# Reshaping a minibinder against an SRPBCC family protein

The target is an SRPBCC family protein from Pseudolysinimonas sp., and the starting design is a 65-residue minibinder with two helices joined by a long loop.

Target sequence: MRTRSASASGFVAMGIERAFPNITTHDPTRFYPKDGVLPAVVAVRDQTGAWDAVGQSRQLVLSDRSTVIETLTVVNSPDVFGYRLTDFTGLFGTLVAWAESEWRFTSVNGGTSIVWRYSYTARTGWGLVVGAIVRFAWAPYMRKVLPPILASVENLRA

Starting design: NPKKQIVILASTIISQYYYDKANGLADLDADVDVDEDDAGLSTKEAFEKSIEKLKKFYKKLKKSL

Co-folded model of the target and the binder:
Amino acid sequence: MRTRSASASGFVAMGIERAFPNITTHDPTRFYPKDGVLPAVVAVRDQTGAWDAVGQSRQLVLSDRSTVIETLTVVNSPDVFGYRLTDFTGLFGTLVAWAESEWRFTSVNGGTSIVWRYSYTARTGWGLVVGAIVRFAWAPYMRKVLPPILASVENLRA
Amino acid sequence: NPKKQIVILASTIISQYYYDKANGLADLDADVDVDEDDAGLSTKEAFEKSIEKLKKFYKKLKKSL
């Protein structure tokens, strides 16, 4: 199986101890619109817990009626937050075996630096298609959606 | 039919790429892992090679329908 990764980075004018919980618990239905071949996140089902501990999971419902399970794999506050995406249904279920995501937070002068990474592991035979999705759709998408997420958190500091 | 949906997906990615390129909207700042096949290529060259591979794959998959 082939794996492809992408990342985006940003900054929030907020201390790391406050930035971490506010960024990691953002509402996914607010910040992940439909974009080209990428469906929107439209609902969350069956979330276990407050989204603050390893092993908590939820189902995301997408605008194309597909779903995916998110499970927290790393919660090392205030530095690292990671999750794994499994059980994609629909078209992505044919293409993607699993995905992984990680948010890294670093205290810097004036606030917090964020690096957000995603990797997709394609099912056998679909590596070219998944690689193209990551390179031409997912990577630009991360750069488009990260700023509104961070802006929403900055608005809380007032 | 997943193959038919994937053909449509691939054609959409290809069409959007050429639209963005023609309009100066290509995103060269995207941080994507370098493929073994991309060694020694600029970001622009890697993108062009990737899109040409996708076009070949698209044509083969379309014929298999």
């Amino acid at each position: 199986m082939r794996t492809r990764s992408a990342s985006a980075s940003g900054f929030v004018a907020m201390g790391i101890e406050r930035a971490f919980p506010n960024i990691t618990t953002h509402d996914p239905t607010r910040f992940y619109p439909k974009d080209g071949v990428l469906p929107a996140v439209v609902a969350v089902r069956d979330q276990t817990g407050a989204w603050d501990a390893v092993g908590q999971s939820r189902q995301l419902v997408l605008s194309d009626r597909s779903t995916v399970i998110e499970t927290l794999t790393v919660v090392n506050s205030p530095d690292v937050f990671g999750y794994r995406l499994t059980d994609f249904t629909g078209l992505f279920g044919t293409l993607v075996a699993w995905a992984e995501s990680e948010w890294r937070f670093t205290s810097v002068n004036g606030g917090t630096s964020i690096v957000w990474r995603y990797s997709y592991t394609a099912r056998t035979g679909w590596g070219l298609v998944v690689g193209a999705i990551v390179r031409f759709a997912w990577a630009p998408y991360m750069r488009k959606v990260l700023p509104p997420i961070l802006a929403s958190v900055e608005n809380l500091r007032a | 039919n997943p193959k038919k949906q994937i053909v449509i997906l691939a054609s959409t990615i290809i069409s959007q790429y050429y639209y963005d390129k023609a309009n100066g909207l290509a995103d060269l700042d995207a941080d994507v892992d370098v493929d073994e096949d991309d060694a020694g290529l600029s970001t622009k060259e890697a993108f062009e090679k990737s899109i040409e591979k996708l076009k070949k794959f698209y044509k083969k998959l379309k014929k298999s329908l």

The binder's first helix lies against a hydrophobic patch that includes the target's Val37, Leu91 and Ile133. Its second follows the target helix from Trp126 to Phe136. The loop pairs with the target strand at Ser5 and Ser7 and brings aspartates near several target arginines.

All structures and binding effects here are computed, not measured. Every swap is in the binder, and each variant is compared with the working design, the best one so far.

## Asparagine in place of Phe47

Phe47, in the second helix, rests on the target's Arg135 and Phe136. The variant is expected to be a stronger binder and becomes the working design. Asn47 still touches Phe136 and hydrogen-bonds to Arg135, although the binder's Asp27 loses a salt bridge. A small amide probably suits the charged arginine better than a phenyl ring does.

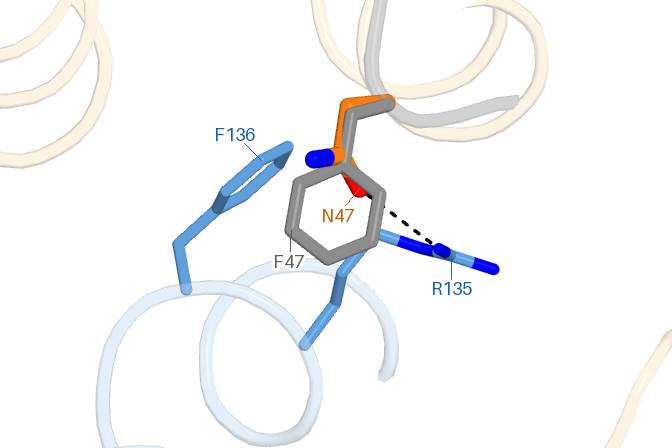
Asparagine (orange) in place of Phe47 (gray), with the target's Arg135 and Phe136 (blue). Throughout, dashed lines are the polar contacts of just the one model drawn; some don't hold up in repeat predictions, and the text doesn't count them.

## Glutamine in place of Asp33, tyrosine in place of Asn47, proline in place of Phe57

Asp33 hydrogen-bonds to the target's Ser5 and pairs with its Arg117, Asn47 bonds to its Arg135, and Phe57 covers its Trp126, Leu128 and Val129. Predicted binding is much weaker, with no reliable placement of the binder. Proline may disrupt the second helix, but all three swaps disturb contacts.

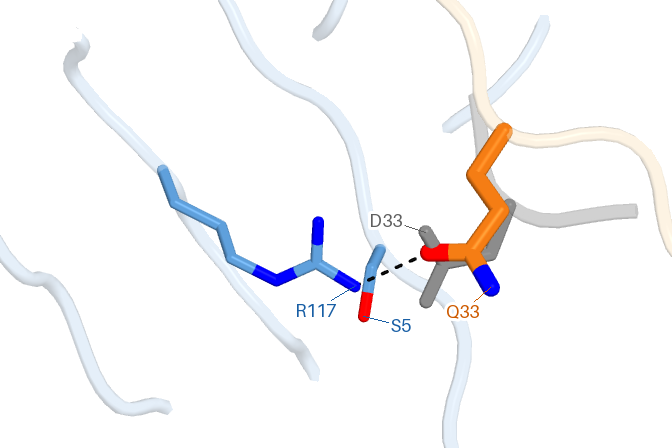
Glutamine in place of Asp33, with the target's Ser5 and Arg117.

## Asparagine in place of Pro2, phenylalanine in place of Leu9, isoleucine in place of Asn47

Pro2 grazes the target's Leu91 and Thr94, Leu9 sits among its Val37, Leu91 and Ile133, and Asn47 bonds to its Arg135. The calculation strongly disfavors this set. Phe9 additionally reaches the target's Phe92, while Ile47 cannot make the hydrogen bond. That loss, or crowding at position 9, could be responsible.

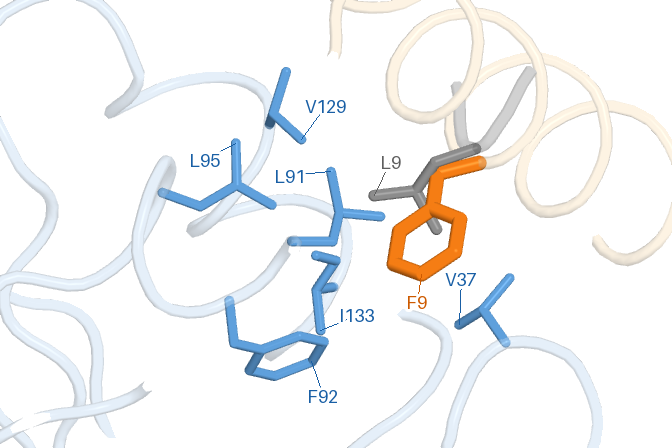
Phenylalanine in place of Leu9, with target residues including Leu91, Phe92 and Ile133.

## Isoleucine in place of Gln5, tryptophan in place of Leu9, isoleucine in place of Val32

Gln5 and Leu9 share the target's Leu91, while Val32 skims its strand and Arg135. The swaps are expected to hurt badly. Yet Trp9 adds the target's Phe92 and Leu95, Ile5 keeps Leu91, and Ile32 settles against Arg135 and Ala139. These contacts do not explain the decline, though a second aromatic at position 9 again suggests limited room.

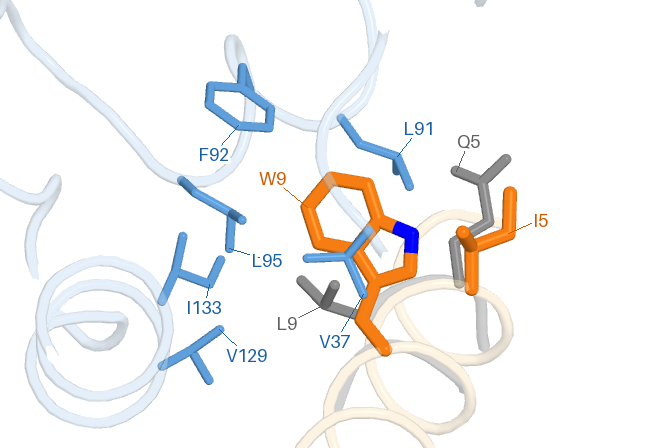
Tryptophan in place of Leu9 and isoleucine in place of Gln5, with target residues including Leu91, Phe92 and Leu95.

## Serine in place of Asp29, glutamate in place of Asn47 and Ile51

Asp29 brushes the target's Arg143, while Asn47 and Ile51 both touch its Phe136. This variant is expected to be a far weaker binder, and its position on the target is uncertain. Two carboxylates beside a hydrophobic ring may be costly to shield from water.

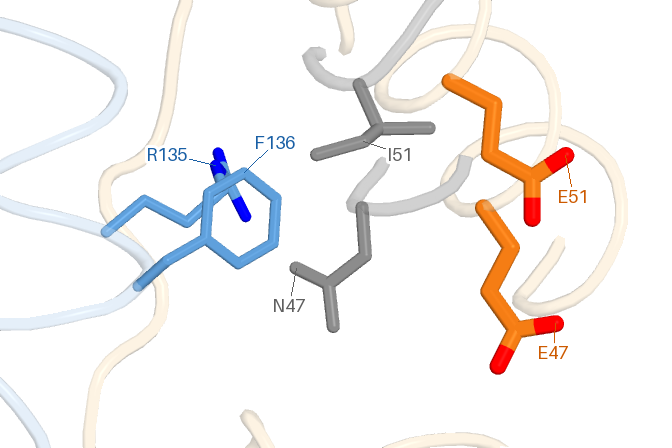
Glutamate in place of Asn47 and Ile51, overlaid on the working design's pose, with the target's Arg135 and Phe136.

## Valine in place of Ala30

Ala30, in the loop, only grazes the target's Arg143. The swap is predicted to be harmless, with no clear gain, and is not kept. Val30 meets the target's Ala139, Pro140 and Arg143, but this extra packing apparently adds little.

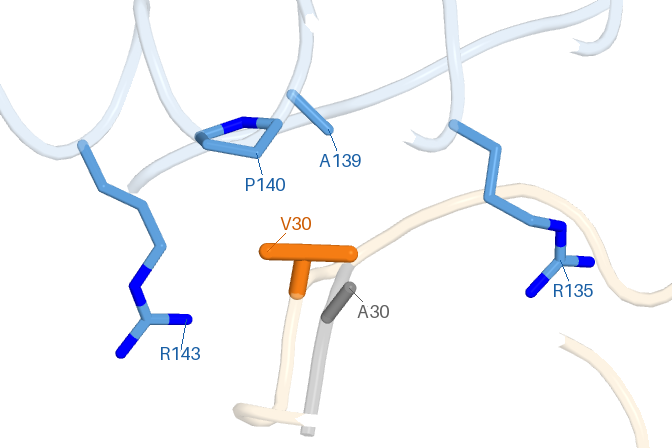
Valine in place of Ala30, with the target's Arg135, Ala139, Pro140 and Arg143.

## Valine in place of Ile13, leucine in place of Ala30, glutamine in place of Lys53

Ile13 contacts the target's Ala132, Ile133 and Phe136, and Ala30 lies near its Arg143. Lys53 rests on the target's Leu128, close to the like-charged Arg2. Predicted binding is weaker. Leu30 reaches Pro140 and Gln53 keeps Leu128, but Val13 trades Ala132 and Ile133 for Val37. The shorter side chain may underfill its site.

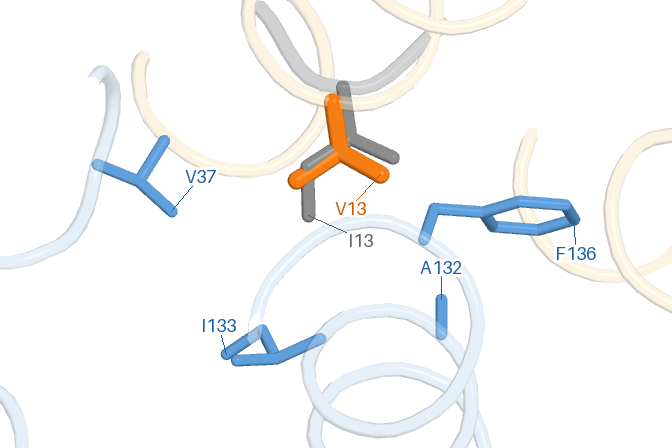
Valine in place of Ile13, with the target's Val37, Ala132, Ile133 and Phe136.

## Valine in place of Ala30, lysine in place of Asn47, valine in place of Leu61

Ala30 is near the target's Arg143, Asn47 bonds to its Arg135, and Leu61 leans on its Trp126. The combination is predicted to be harmful. Lys47 loses the hydrogen bond and puts positive charge near the arginine, while Val61 falls away from Trp126. These are the likelier causes, since Val30 alone is neutral.

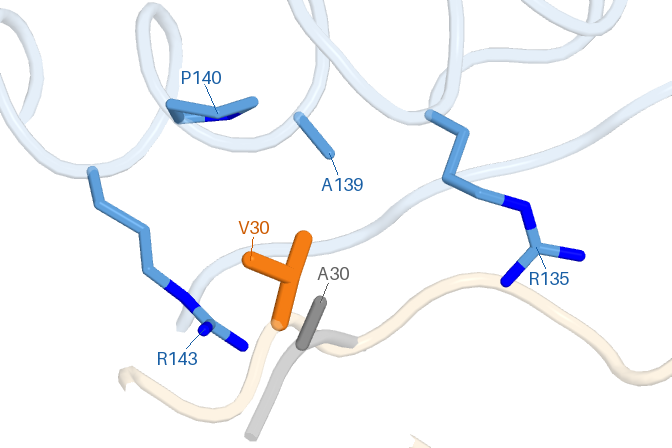
Valine in place of Ala30, with target residues including Ala139 and Pro140.

## Isoleucine in place of Pro2, proline in place of Ile6, methionine in place of Ala46

Pro2 and Ala46 make only glancing contacts, whereas Ile6 touches the target's Leu91, Leu95, Trp126 and Val129. The variant is heavily disfavored by the calculation, and no dependable binding pose emerges. Proline lacks a backbone amide hydrogen, so it may destabilize the first helix at position 6.

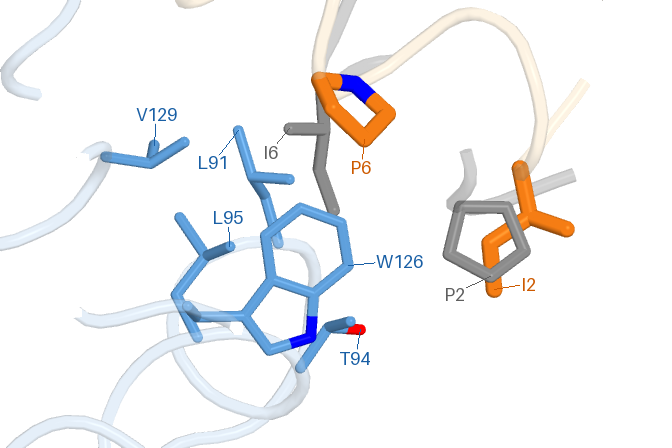
Proline in place of Ile6 and isoleucine in place of Pro2, with target residues including Leu91, Thr94 and Trp126.

## Threonine in place of Ile6

Ile6 spans the target's Leu91, Leu95, Trp126 and Val129. Predicted binding is essentially unchanged, and the working design stays. Thr6, also branched but smaller, keeps only Trp126 and Val129, suggesting that its two leucine contacts are dispensable.

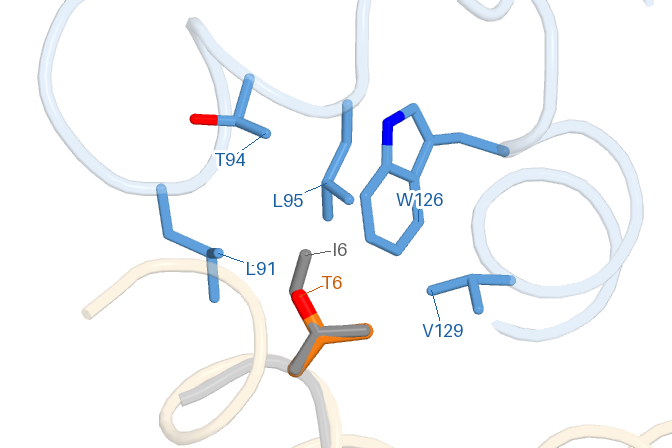
Threonine in place of Ile6, with target residues including Leu91, Leu95, Trp126 and Val129.

## Glutamate in place of Asp31

Asp31 makes a backbone hydrogen bond with the target's Ser7. The calculation is indifferent to this swap, which is set aside. Glu31 only brushes the target's Ser7 and Arg143, so this end of the strand pairing seems forgiving.

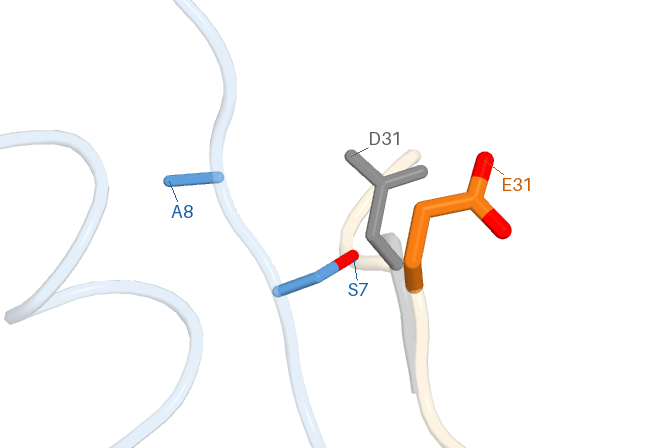
Glutamate in place of Asp31, with the target's Ser7 and Ala8.

## Threonine in place of Asp33, tyrosine in place of Asp35, glutamate in place of Asn47

Asp33 bonds to the target's Ser5 and Arg117, Asp35 forms salt bridges with its Arg2 and Arg4, and Asn47 bonds to its Arg135. Predicted binding is far weaker. The new residues still touch the target, but all those polar links vanish, which probably explains the drop. Even glutamate forms no salt bridge with Arg135.

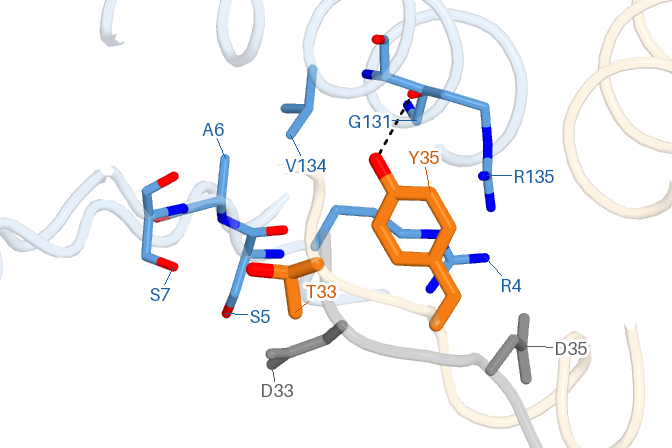
Threonine in place of Asp33 and tyrosine in place of Asp35, with target residues including Arg4, Ser5 and Arg135.

## Valine in place of Ala30, methionine in place of Asp38, tyrosine in place of Ser50

Ala30 skims the target's Arg143, Asp38 pairs with its Arg4 and Arg135, and Ser50 touches its Phe136. The swaps are expected to help, and all three enter the working design. Tyr50 lies along the target helix from Leu128 to Phe136, hydrogen-bonding to the backbone at Leu128 and Ala132. Met38 gives up the salt bridges and Val30 alone is neutral, so tyrosine is the likeliest contributor, although it is not tested alone.

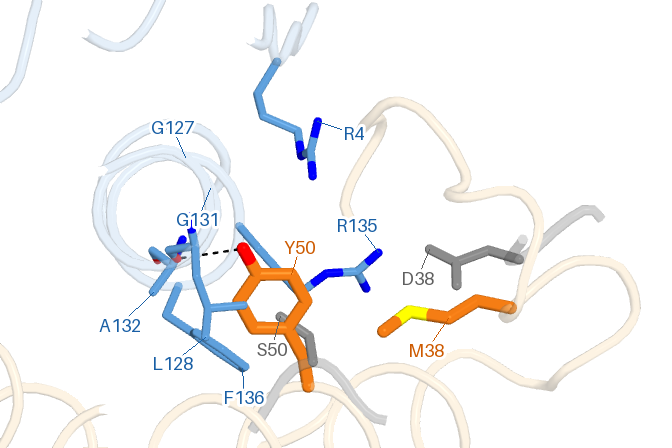
Tyrosine in place of Ser50 and methionine in place of Asp38, with target residues including Leu128, Ala132 and Arg135.

## Glutamate in place of Gln5, valine in place of Ile13, tyrosine in place of Phe57

Gln5 touches the target's Leu91, Ile13 its Ala132, Ile133 and Phe136, and Phe57 its Trp126, Leu128 and Val129. This variant is expected to be a weaker binder. Glu5 keeps Leu91 and Tyr57 adds a hydrogen bond to the target's Gly125 backbone, but Val13 retains only Phe136. Shortening position 13 is again a plausible cause.

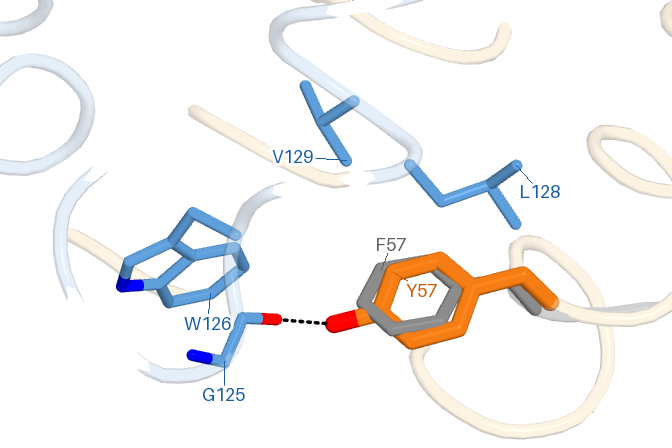
Tyrosine in place of Phe57, with the target's Gly125, Trp126, Leu128 and Val129.

## Asparagine in place of Asp29, lysine in place of Asp31, proline in place of Asp33

Asp29 grazes the target's Arg143, while Asp31 and Asp33 pair with its Ser7 and Ser5. The set is predicted to be very harmful, leaving the binder without a trustworthy placement. Pro33 cannot donate a backbone hydrogen bond and may break the strand pairing.

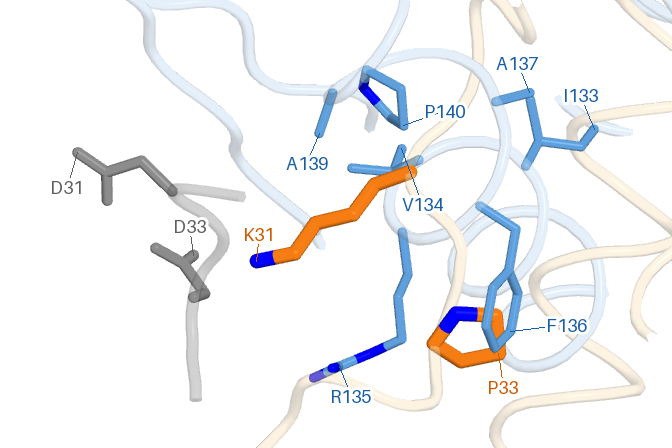
Proline in place of Asp33 and lysine in place of Asp31, overlaid on the working design's pose, with target residues including Arg135, Ala139 and Pro140.

## Methionine in place of Gln5, phenylalanine in place of Tyr50, methionine in place of Leu54

Gln5 touches the target's Leu91, Tyr50 bonds to its helix backbone, and Leu54 rests on its Ala132. The calculation disfavors this variant. Met5 slips from Leu91 and Met54 gains the target's Leu128. Phe50 preserves the ring's packing but loses the hydrogen bonds, suggesting that the hydroxyl matters, though the methionines may share the blame.

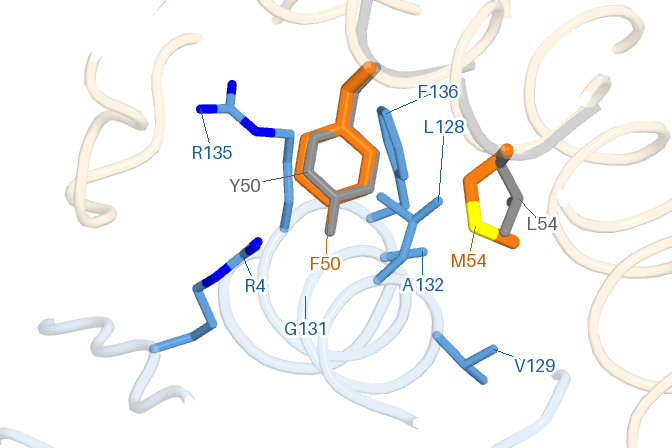
Phenylalanine in place of Tyr50 and methionine in place of Leu54, with target residues including Leu128 and Ala132.

## Threonine in place of Ile6, asparagine in place of Asp29, lysine in place of Asp31

Ile6 sits in the hydrophobic patch, Asp29 brushes the target's Arg143, and Asp31 bonds to its Ser7. Predicted binding is stronger, and all three swaps are kept. Thr6 retains the target's Trp126 and Val129, Asn29 still grazes Arg143, and Lys31 keeps only the backbone bond to Ser7. The contacts do not explain the gain. However, tolerance of Asn29 and Lys31 here points to Pro33 as the earlier problem.

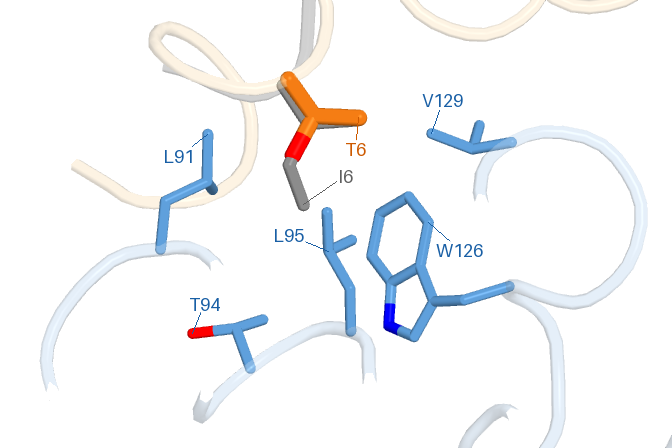
Threonine in place of Ile6, with target residues including Trp126 and Val129.

## What this target wants

That last variant is the best overall, with a confidently modelled interface and much stronger predicted binding than the start. It carries Thr6, Asn29, Val30, Lys31, Met38, Asn47 and Tyr50.

Final design: NPKKQTVILASTIISQYYYDKANGLADLNVKVDVDEDMAGLSTKEANEKYIEKLKKFYKKLKKSL

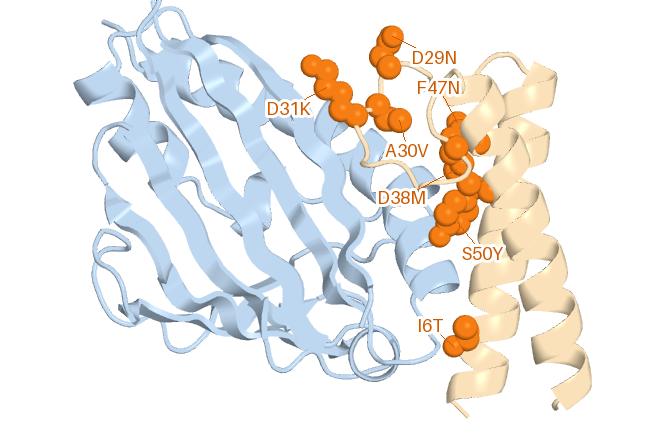
The final complex, with the target pale blue, the binder pale orange and side chains that differ from the start as orange spheres.

The predictions favor a hydrophobic binder face, with Leu9 and Ile13 against the target's Ile133, and Phe57 and Leu61 against its Trp126. They also favor precise polar partners: Asn47 for the target's Arg135, Tyr50 for its helix backbone, Asp33 for its Ser5, and Asp35 for its Arg2 and Arg4. Binder positions 6, 29, 30 and 31 tolerate some variety.

They disfavor variants with proline inside the helices or the paired strand, aromatics at position 9, valine at 13 or 61, or charged or bulky replacements for Asn47. These warnings come from combined swaps, so individual blame remains an inference.